Designing a minibinder for a phosphopantetheine-binding protein

The site on this phosphopantetheine-binding protein from Streptosporangiaceae poses a problem of mixed chemistry. Its mostly helical surface places isoleucine, methionine and tyrosine among small polar residues and positively charged arginines. A partner has to cover the greasy side chains while compensating polar groups for any water it displaces.

The target sequence, which may be one domain of the protein, is: MENVRQQALSRIFADVLGVARVGADDNFFDLGGNSIMAMTIVNRVRDELDGKVTARLFYRWPTIAGLDQNVDFGAAPGDLTARYAE

The starting binder, 92 residues long, is: PDSVVEAIDALSPRDRRWVGRQFKRFLDQHGLDVEAFEEANADYLSEAVRRLMRRLVRLSEEYDGSPPPSDEALDAFEALYELLEEAAAEAQ

Structure prediction before any mutation:
Amino acid sequence: MENVRQQALSRIFADVLGVARVGADDNFFDLGGNSIMAMTIVNRVRDELDGKVTARLFYRWPTIAGLDQNVDFGAAPGDLTARYAE
Amino acid sequence: PDSVVEAIDALSPRDRRWVGRQFKRFLDQHGLDVEAFEEANADYLSEAVRRLMRRLVRLSEEYDGSPPPSDEALDAFEALYELLEEAAAEAQ
């Protein structure tokens, strides 16, 4: 299983894509994502997770695992539990 | 300022067409055409930006499904997207 950050990213991806779930290695663009949806994710990751993600990074790492490993996040994983457990 | 116009004008023709497609996609998602968007945001958007937007719509019609955009195109698109979101927020 993914950590709490990956769970948060999975919810963000699923919400934006309009699907029930997104796996950690699923490629956003293979699931039907486009550039506008990508920017929605980028902005949500910035706002909700303090992730320092750009369009460049998102296009290079378009999976949950890739973002988790390559984006600088300000919040520790444990801080996210209350926001995304519900 | 008009730094978004300069960034897009510096792109290759292919990358400009890609950005045009993304702008058209943004308008379609909002149920707008470019004239309606310009009118709703006339006080916020400079004339240079409005001319750019009309050009981007024309470029979107010439988009041929090119490979993924360059890093420069992604940077310019991100700057354009931020401007569009700010404009949409001001119109509300």
């Amino acid at each position: 299983m993914e950590n709490v950050r990956q769970q948060a990213l999975s919810r963000i991806f699923a919400d934006v894509l309009g699907v029930a779930r997104v796996g950690a290695d699923d490629n956003f663009f293979d699931l039907g994502g486009n550039s506008i949806m990508a920017m929605t994710i980028v902005n949500r990751v910035r706002d909700e997770l303090d992730g320092k993600v750009t369009a460049r990074l998102f296009y290079r790492w378009p999976t949950i695992a890739g973002l988790d490993q390559n984006v600088d996040f300000g919040a520790a994983p444990g801080d996210l539990t209350a926001r995304y457990a519900e | 300022p008009d730094s978004v116009v300069e960034a897009i004008d510096a792109l290759s023709p292919r990358d400009r067409r890609w950005v045009g497609r993304q702008f058209k996609r943004f308008l379609d998602q909002h149920g707008l055409d470019v004239e309606a968007f310009e009118e709703a945001n006339a006080d916020y958007l400079s004339e240079a930006v409005r001319r750019l937007m009309r050009r981007l719509v024309r470029l979107s019609e010439e988009y041929d499904g090119s490979p993924p955009p360059s890093d420069e195109a992604l940077d310019a698109f991100e700057a354009l997207y931020e401007l569009l979101e700010e404009a949409a927020a001001e119109a509300q």

All structures and binding outcomes here are computed predictions, and none comes from an experiment.

In the starting model, Gln22 and Arg25 on the binder's second helix meet target Asn34, Ser35 and Ile36. The fifth helix lays Phe77 and Tyr81 over target Ile36 and Met39, and presents acidic side chains to target Arg46 and Arg56. Each variant is made from, and compared with, the best design so far, called the parent sequence. Mutations are always in the binder, and target residues are marked as such.

1. With tyrosine in place of Phe77 and aspartate in place of Glu78, computed binding goes down sharply. In the parent sequence, Phe77 rests against target Ser35, Ile36 and Met39. Glu78 lies along target Met39, Thr54 and Ala55, forms a salt bridge with target Arg46 and hydrogen-bonds to the backbone of target Ala55. The variant cannot be placed reliably, so its contacts are unknown. The added hydroxyl may be costly to bury, or the shorter acid may not reach its partners.

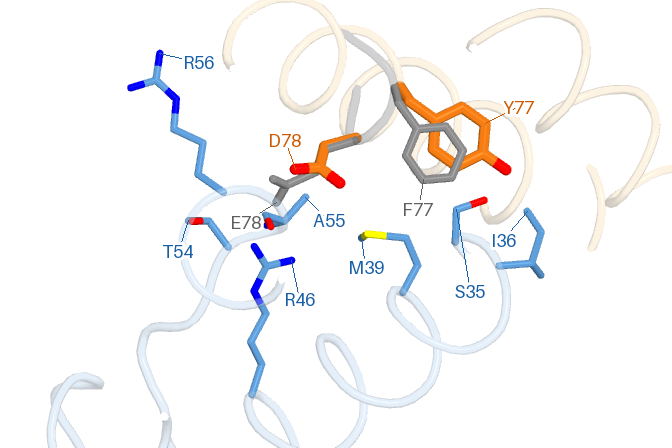
Aspartate in place of Glu78 and tyrosine in place of Phe77, overlaid on the parent pose near target Ile36, Met39 and Arg46, with old side chains gray, new ones orange and target residues blue. Here and below, any dashes link polar atoms that lie close in one sampled model; a bond that most other predictions lack is treated as absent in the text.

2. Methionine in place of Phe26, with leucine in place of Phe77, scores far below the parent sequence. Phe26 only grazes target Ile36, whereas Phe77 sits on the hydrophobic patch. No dependable complex emerges. Leucine may cover that patch less well than a broad ring, although either mutation could be responsible.

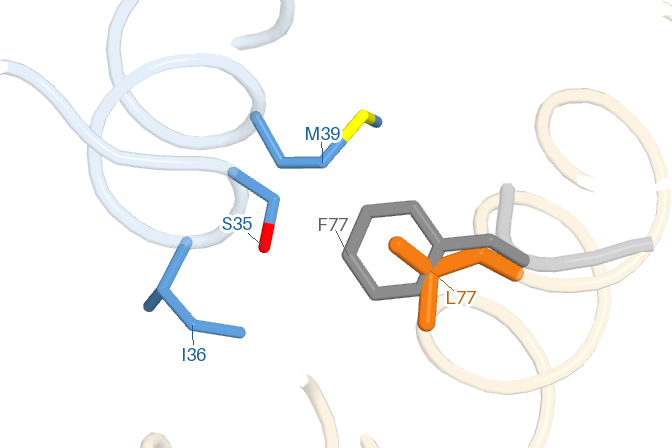
Leucine in place of Phe77, overlaid on the parent pose beside target Ser35, Ile36 and Met39.

3. Isoleucine in place of Pro69 and tyrosine in place of Glu78 are together predicted to be severely damaging. Pro69, in a loop, normally leans on target Tyr59, and a tyrosine at position 78 cannot reproduce the salt bridge. The new arrangement is uncertain, but a looser loop or a bulky ring where a slender side chain fitted could each be at fault.

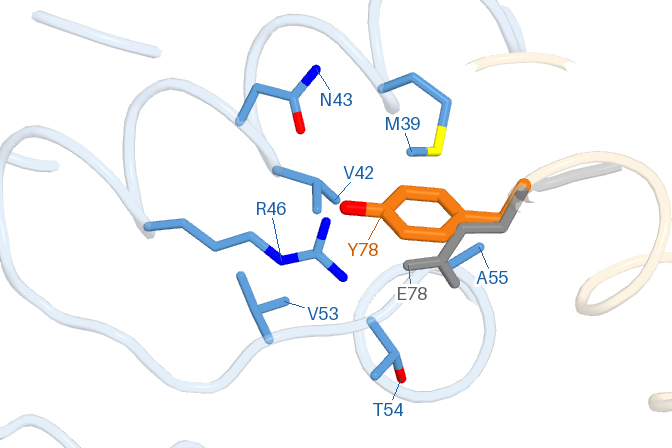
Tyrosine in place of Glu78, superimposed on the parent pose near target Met39, Arg46, Thr54 and Ala55.

4. With tyrosine in place of Asp71 and phenylalanine in place of Tyr81, the modelled interface deteriorates. Tyr71 still touches target Arg56 but forms no salt bridge, and binder Leu74 loses contact with that arginine. Phe81 stays against target Ile36 and Met39. The losses around the arginine are the more visible explanation, though the missing hydroxyl at position 81 may also matter.

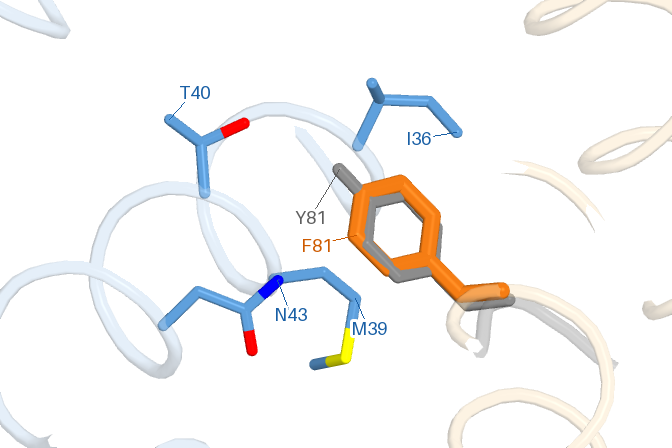
Phenylalanine in place of Tyr81, with target Ile36, Met39, Thr40 and Asn43.

5. Leucine in place of Phe26 and aspartate in place of Glu82 are predicted to be tolerated, scoring about level with the parent sequence, which is retained. Leu26 sits more closely against target Ile36, while the shorter Asp82 gives up the salt bridge to target Arg46. A gain may offset a loss, or neither may matter much.

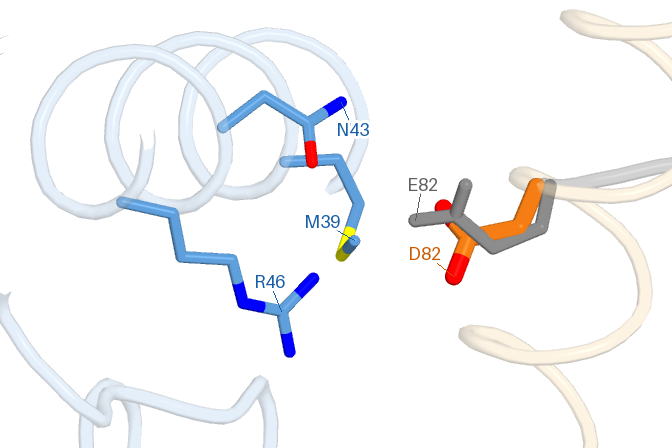
Aspartate in place of Glu82, with target Met39, Asn43 and Arg46.

6. Leucine in place of Phe26, now with asparagine in place of Phe77, sends computed binding steeply down. The binder finds no well-defined position on the target. Since Leu26 is tolerated in variant 5, suspicion falls on Asn77, a small polar amide poorly suited to covering target Ile36 and Met39.

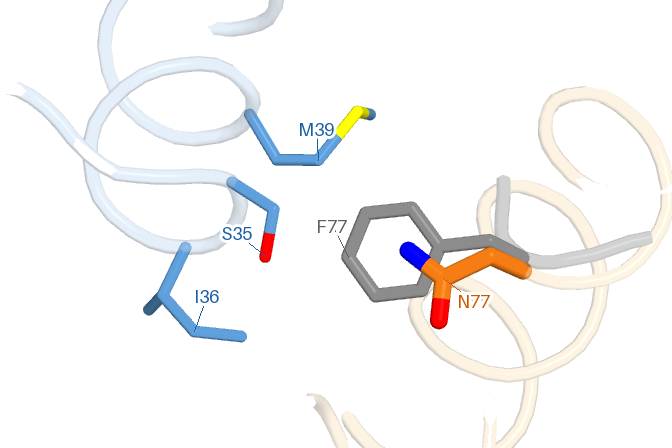
Asparagine in place of Phe77, overlaid on the parent pose beside target Ser35, Ile36 and Met39.

7. The variant with asparagine in place of Arg25 and valine in place of Tyr81 scores far below the parent sequence. Arg25 originally lies against target Asn34 and Ile36, and Tyr81 against target Ile36 and Met39. Both replacements are shorter and might leave the patch uncovered, but the modelled complex is too uncertain to show this.

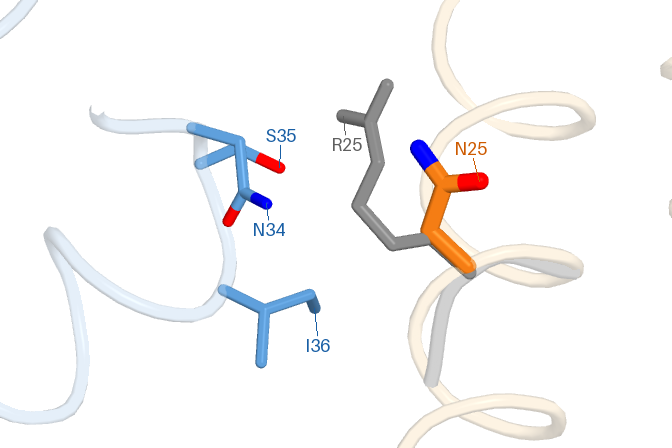
Asparagine in place of Arg25, superimposed on the parent pose near target Asn34, Ser35 and Ile36.

8. With glutamine in place of Arg25 and threonine in place of Glu78, the modelled interface deteriorates greatly. Gln25 merely brushes target Asn34 and Ile36. Thr78 keeps only the contact with target Met39, losing both salt bridge and backbone hydrogen bond. Binder Leu74 gains contact with target Ala55, while binder Gln22 no longer nestles against target Ser35. Insufficient reach at the mutated positions is a plausible cause.

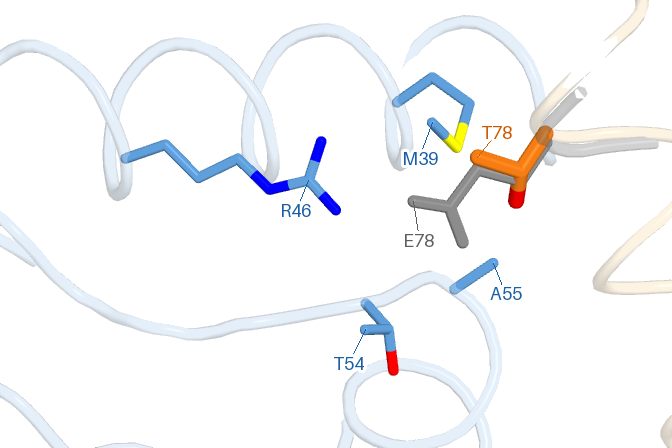
Threonine in place of Glu78, with target Met39, Arg46, Thr54 and Ala55.

9. Glutamine in place of Glu78, combined with alanine in place of Tyr81, is predicted to be highly damaging. There is no trustworthy complex to inspect. Glutamine keeps glutamate's length but lacks the charge that pairs with target Arg46, and alanine removes the whole ring covering target Ile36 and Met39. This variant alone cannot separate those effects.

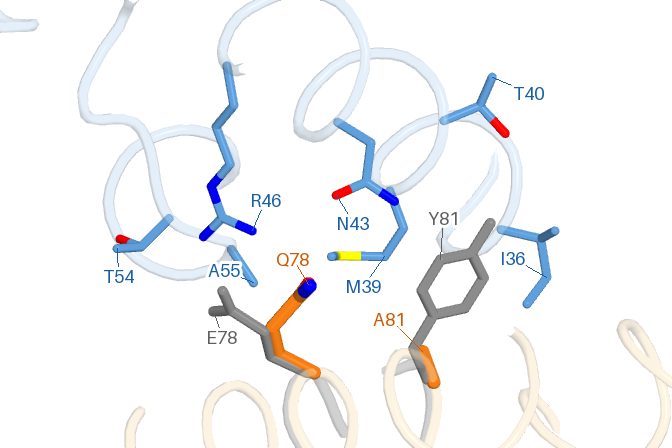
Glutamine in place of Glu78 and alanine in place of Tyr81, overlaid on the parent pose near target Ile36, Met39, Arg46 and Ala55.

10. With tyrosine in place of Asn41 and alanine in place of Glu72, computed binding goes up, and this variant becomes the parent sequence. Neither position touches the target consistently, before or after, so contacts do not explain the gain. An effect on the binder's own fold is possible, since alanine favors helices.

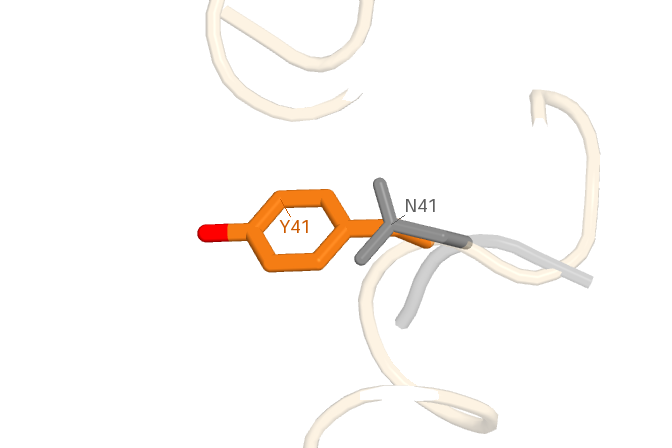
Tyrosine in place of Asn41, with no target residue near enough to draw.

11. Serine in place of Gln29 and glutamine in place of Glu78 leave computed binding essentially unchanged, and the pair is not carried forward. Gln29, on the second helix, rests on target Ile36, which Ser29 scarcely reaches. Gln78 loses the salt bridge but keeps the backbone hydrogen bond and the contacts with target Met39, Thr54 and Ala55. Length and hydrogen bonding therefore seem more important here than charge, which points to Ala81 as the likelier problem in variant 9.

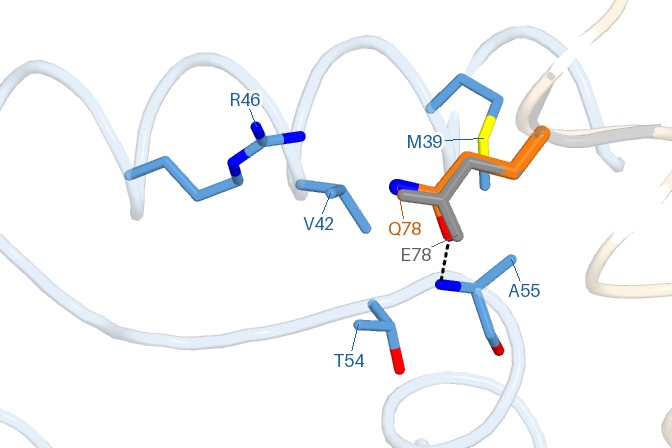
Glutamine in place of Glu78, with target Met39, Arg46, Thr54 and Ala55.

12. Valine in place of Phe26, with glutamine in place of Asp71, scores far below the parent sequence. By now Phe26 sits against target Ile36, and Asp71 still pairs with target Arg56. The variant has no reliable placement. Valine is small and less comfortable in a helix, and glutamine cannot form a salt bridge, so either could contribute.

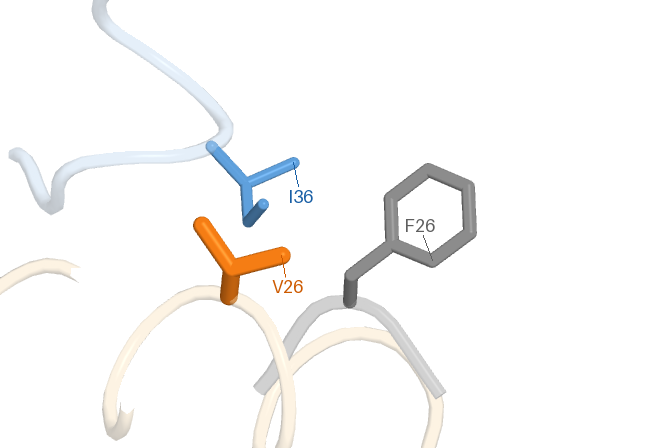
Valine in place of Phe26, beside target Ile36.

13. Leucine in place of Arg25 and arginine in place of Ala40 are predicted to be advantageous, and both enter the parent sequence. Leu25 keeps the contacts with target Asn34 and Ile36, position 40 still has no lasting target contact, and binder Trp18 now meets target Tyr59. An uncharged, greasy leucine may suit the neighboring isoleucine better than arginine does, but its contribution is not isolated.

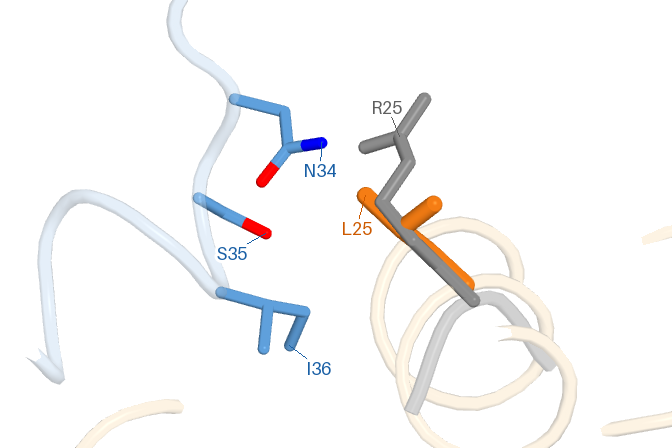
Leucine in place of Arg25, with target Asn34, Ser35 and Ile36.

14. With glutamate in place of Gln22 and arginine in place of Leu25, computed binding goes down. Both positions keep their contacts, including the hydrogen bond from position 22 to target Ser35. However, binder Trp18 parts from target Tyr59, and binder Leu74 from target Arg56. The Trp18 contact arrives and leaves with Leu25, suggesting that leucine influences how the helix sits, although the new charge at position 22 may also carry a cost.

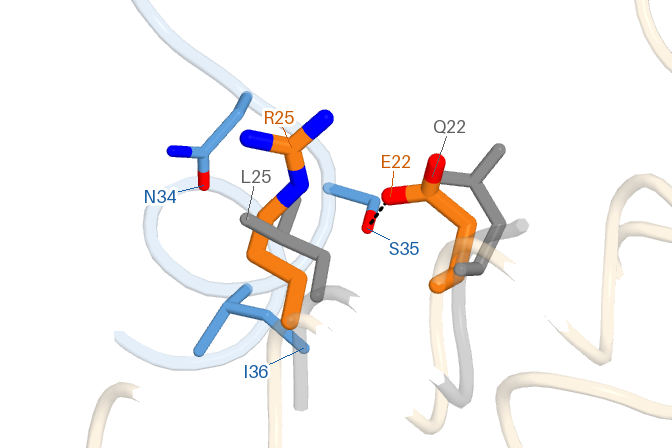
Arginine in place of Leu25 and glutamate in place of Gln22, with target Asn34, Ser35 and Ile36.

15. Isoleucine in place of both Leu25 and Tyr81 scores below the parent sequence. Ile25 holds on to target Ile36 but loses target Asn34, while Ile81 still meets target Ile36 and Met39. Hydrophobicity alone seems insufficient: a side chain branched close to the backbone may fit these surfaces less well than leucine or a flat ring.

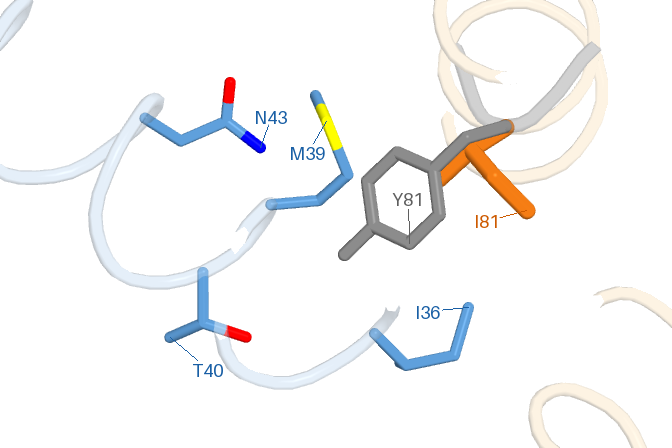
Isoleucine in place of Tyr81, with target Ile36, Met39, Thr40 and Asn43.

16. With serine in place of both Pro1 and Gln29, the modelled interface improves, and both mutations are kept. Position 1 has no persistent target contact, and Ser29 only skims target Ile36, where glutamine lay against it. The contacts offer no clear reason for the gain, and because Ser29 also appears in the neutral variant 11, credit stays with the pair.

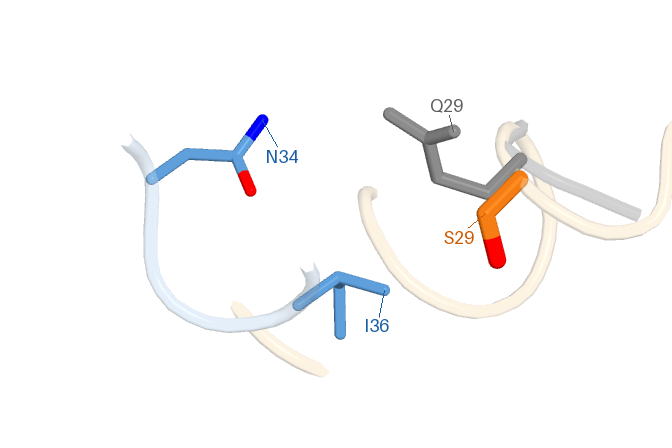
Serine in place of Gln29, with target Asn34 and Ile36.

Variant 16 is the best design overall and scores far above the start in predicted binding. It carries Ser1, Leu25, Ser29, Arg40, Tyr41 and Ala72, and its sequence is: SDSVVEAIDALSPRDRRWVGRQFKLFLDSHGLDVEAFEERYADYLSEAVRRLMRRLVRLSEEYDGSPPPSDAALDAFEALYELLEEAAAEAQ

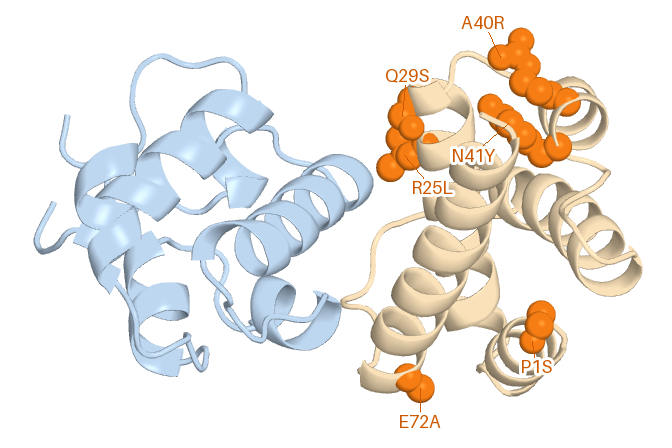
The whole final complex, with the target pale blue, the binder pale orange and side chains that differ from the start as orange spheres.

The predictions favor a binder that covers target Ile36 and Met39 with the aromatic rings of Phe77 and Tyr81, supported by phenylalanine or perhaps leucine at position 26. Position 78 appears to need a long, slender side chain, glutamate or glutamine, that hydrogen-bonds to the backbone of target Ala55. Around this center in the final model, binder Gln22 hydrogen-bonds to target Ser35, and binder Trp18 and Leu74 rest on target Tyr59. Binder Glu78 and Glu82 pair with target Arg46, though each bridge seems individually dispensable. Binder Asp75 pairs with target Arg56, which binder Asp71 still touches without its earlier salt bridge. Leucine is the favored choice at position 25, although it is not among the final model's main contacts.

The predictions disfavor variants that replace Phe77, shrink Tyr81, put a short or bulky residue at position 78, or remove the acid at position 71, with the caution that all these mutations come paired with others. The computed gains all leave the fifth helix's contact residues intact and change the rim of the interface or positions away from it.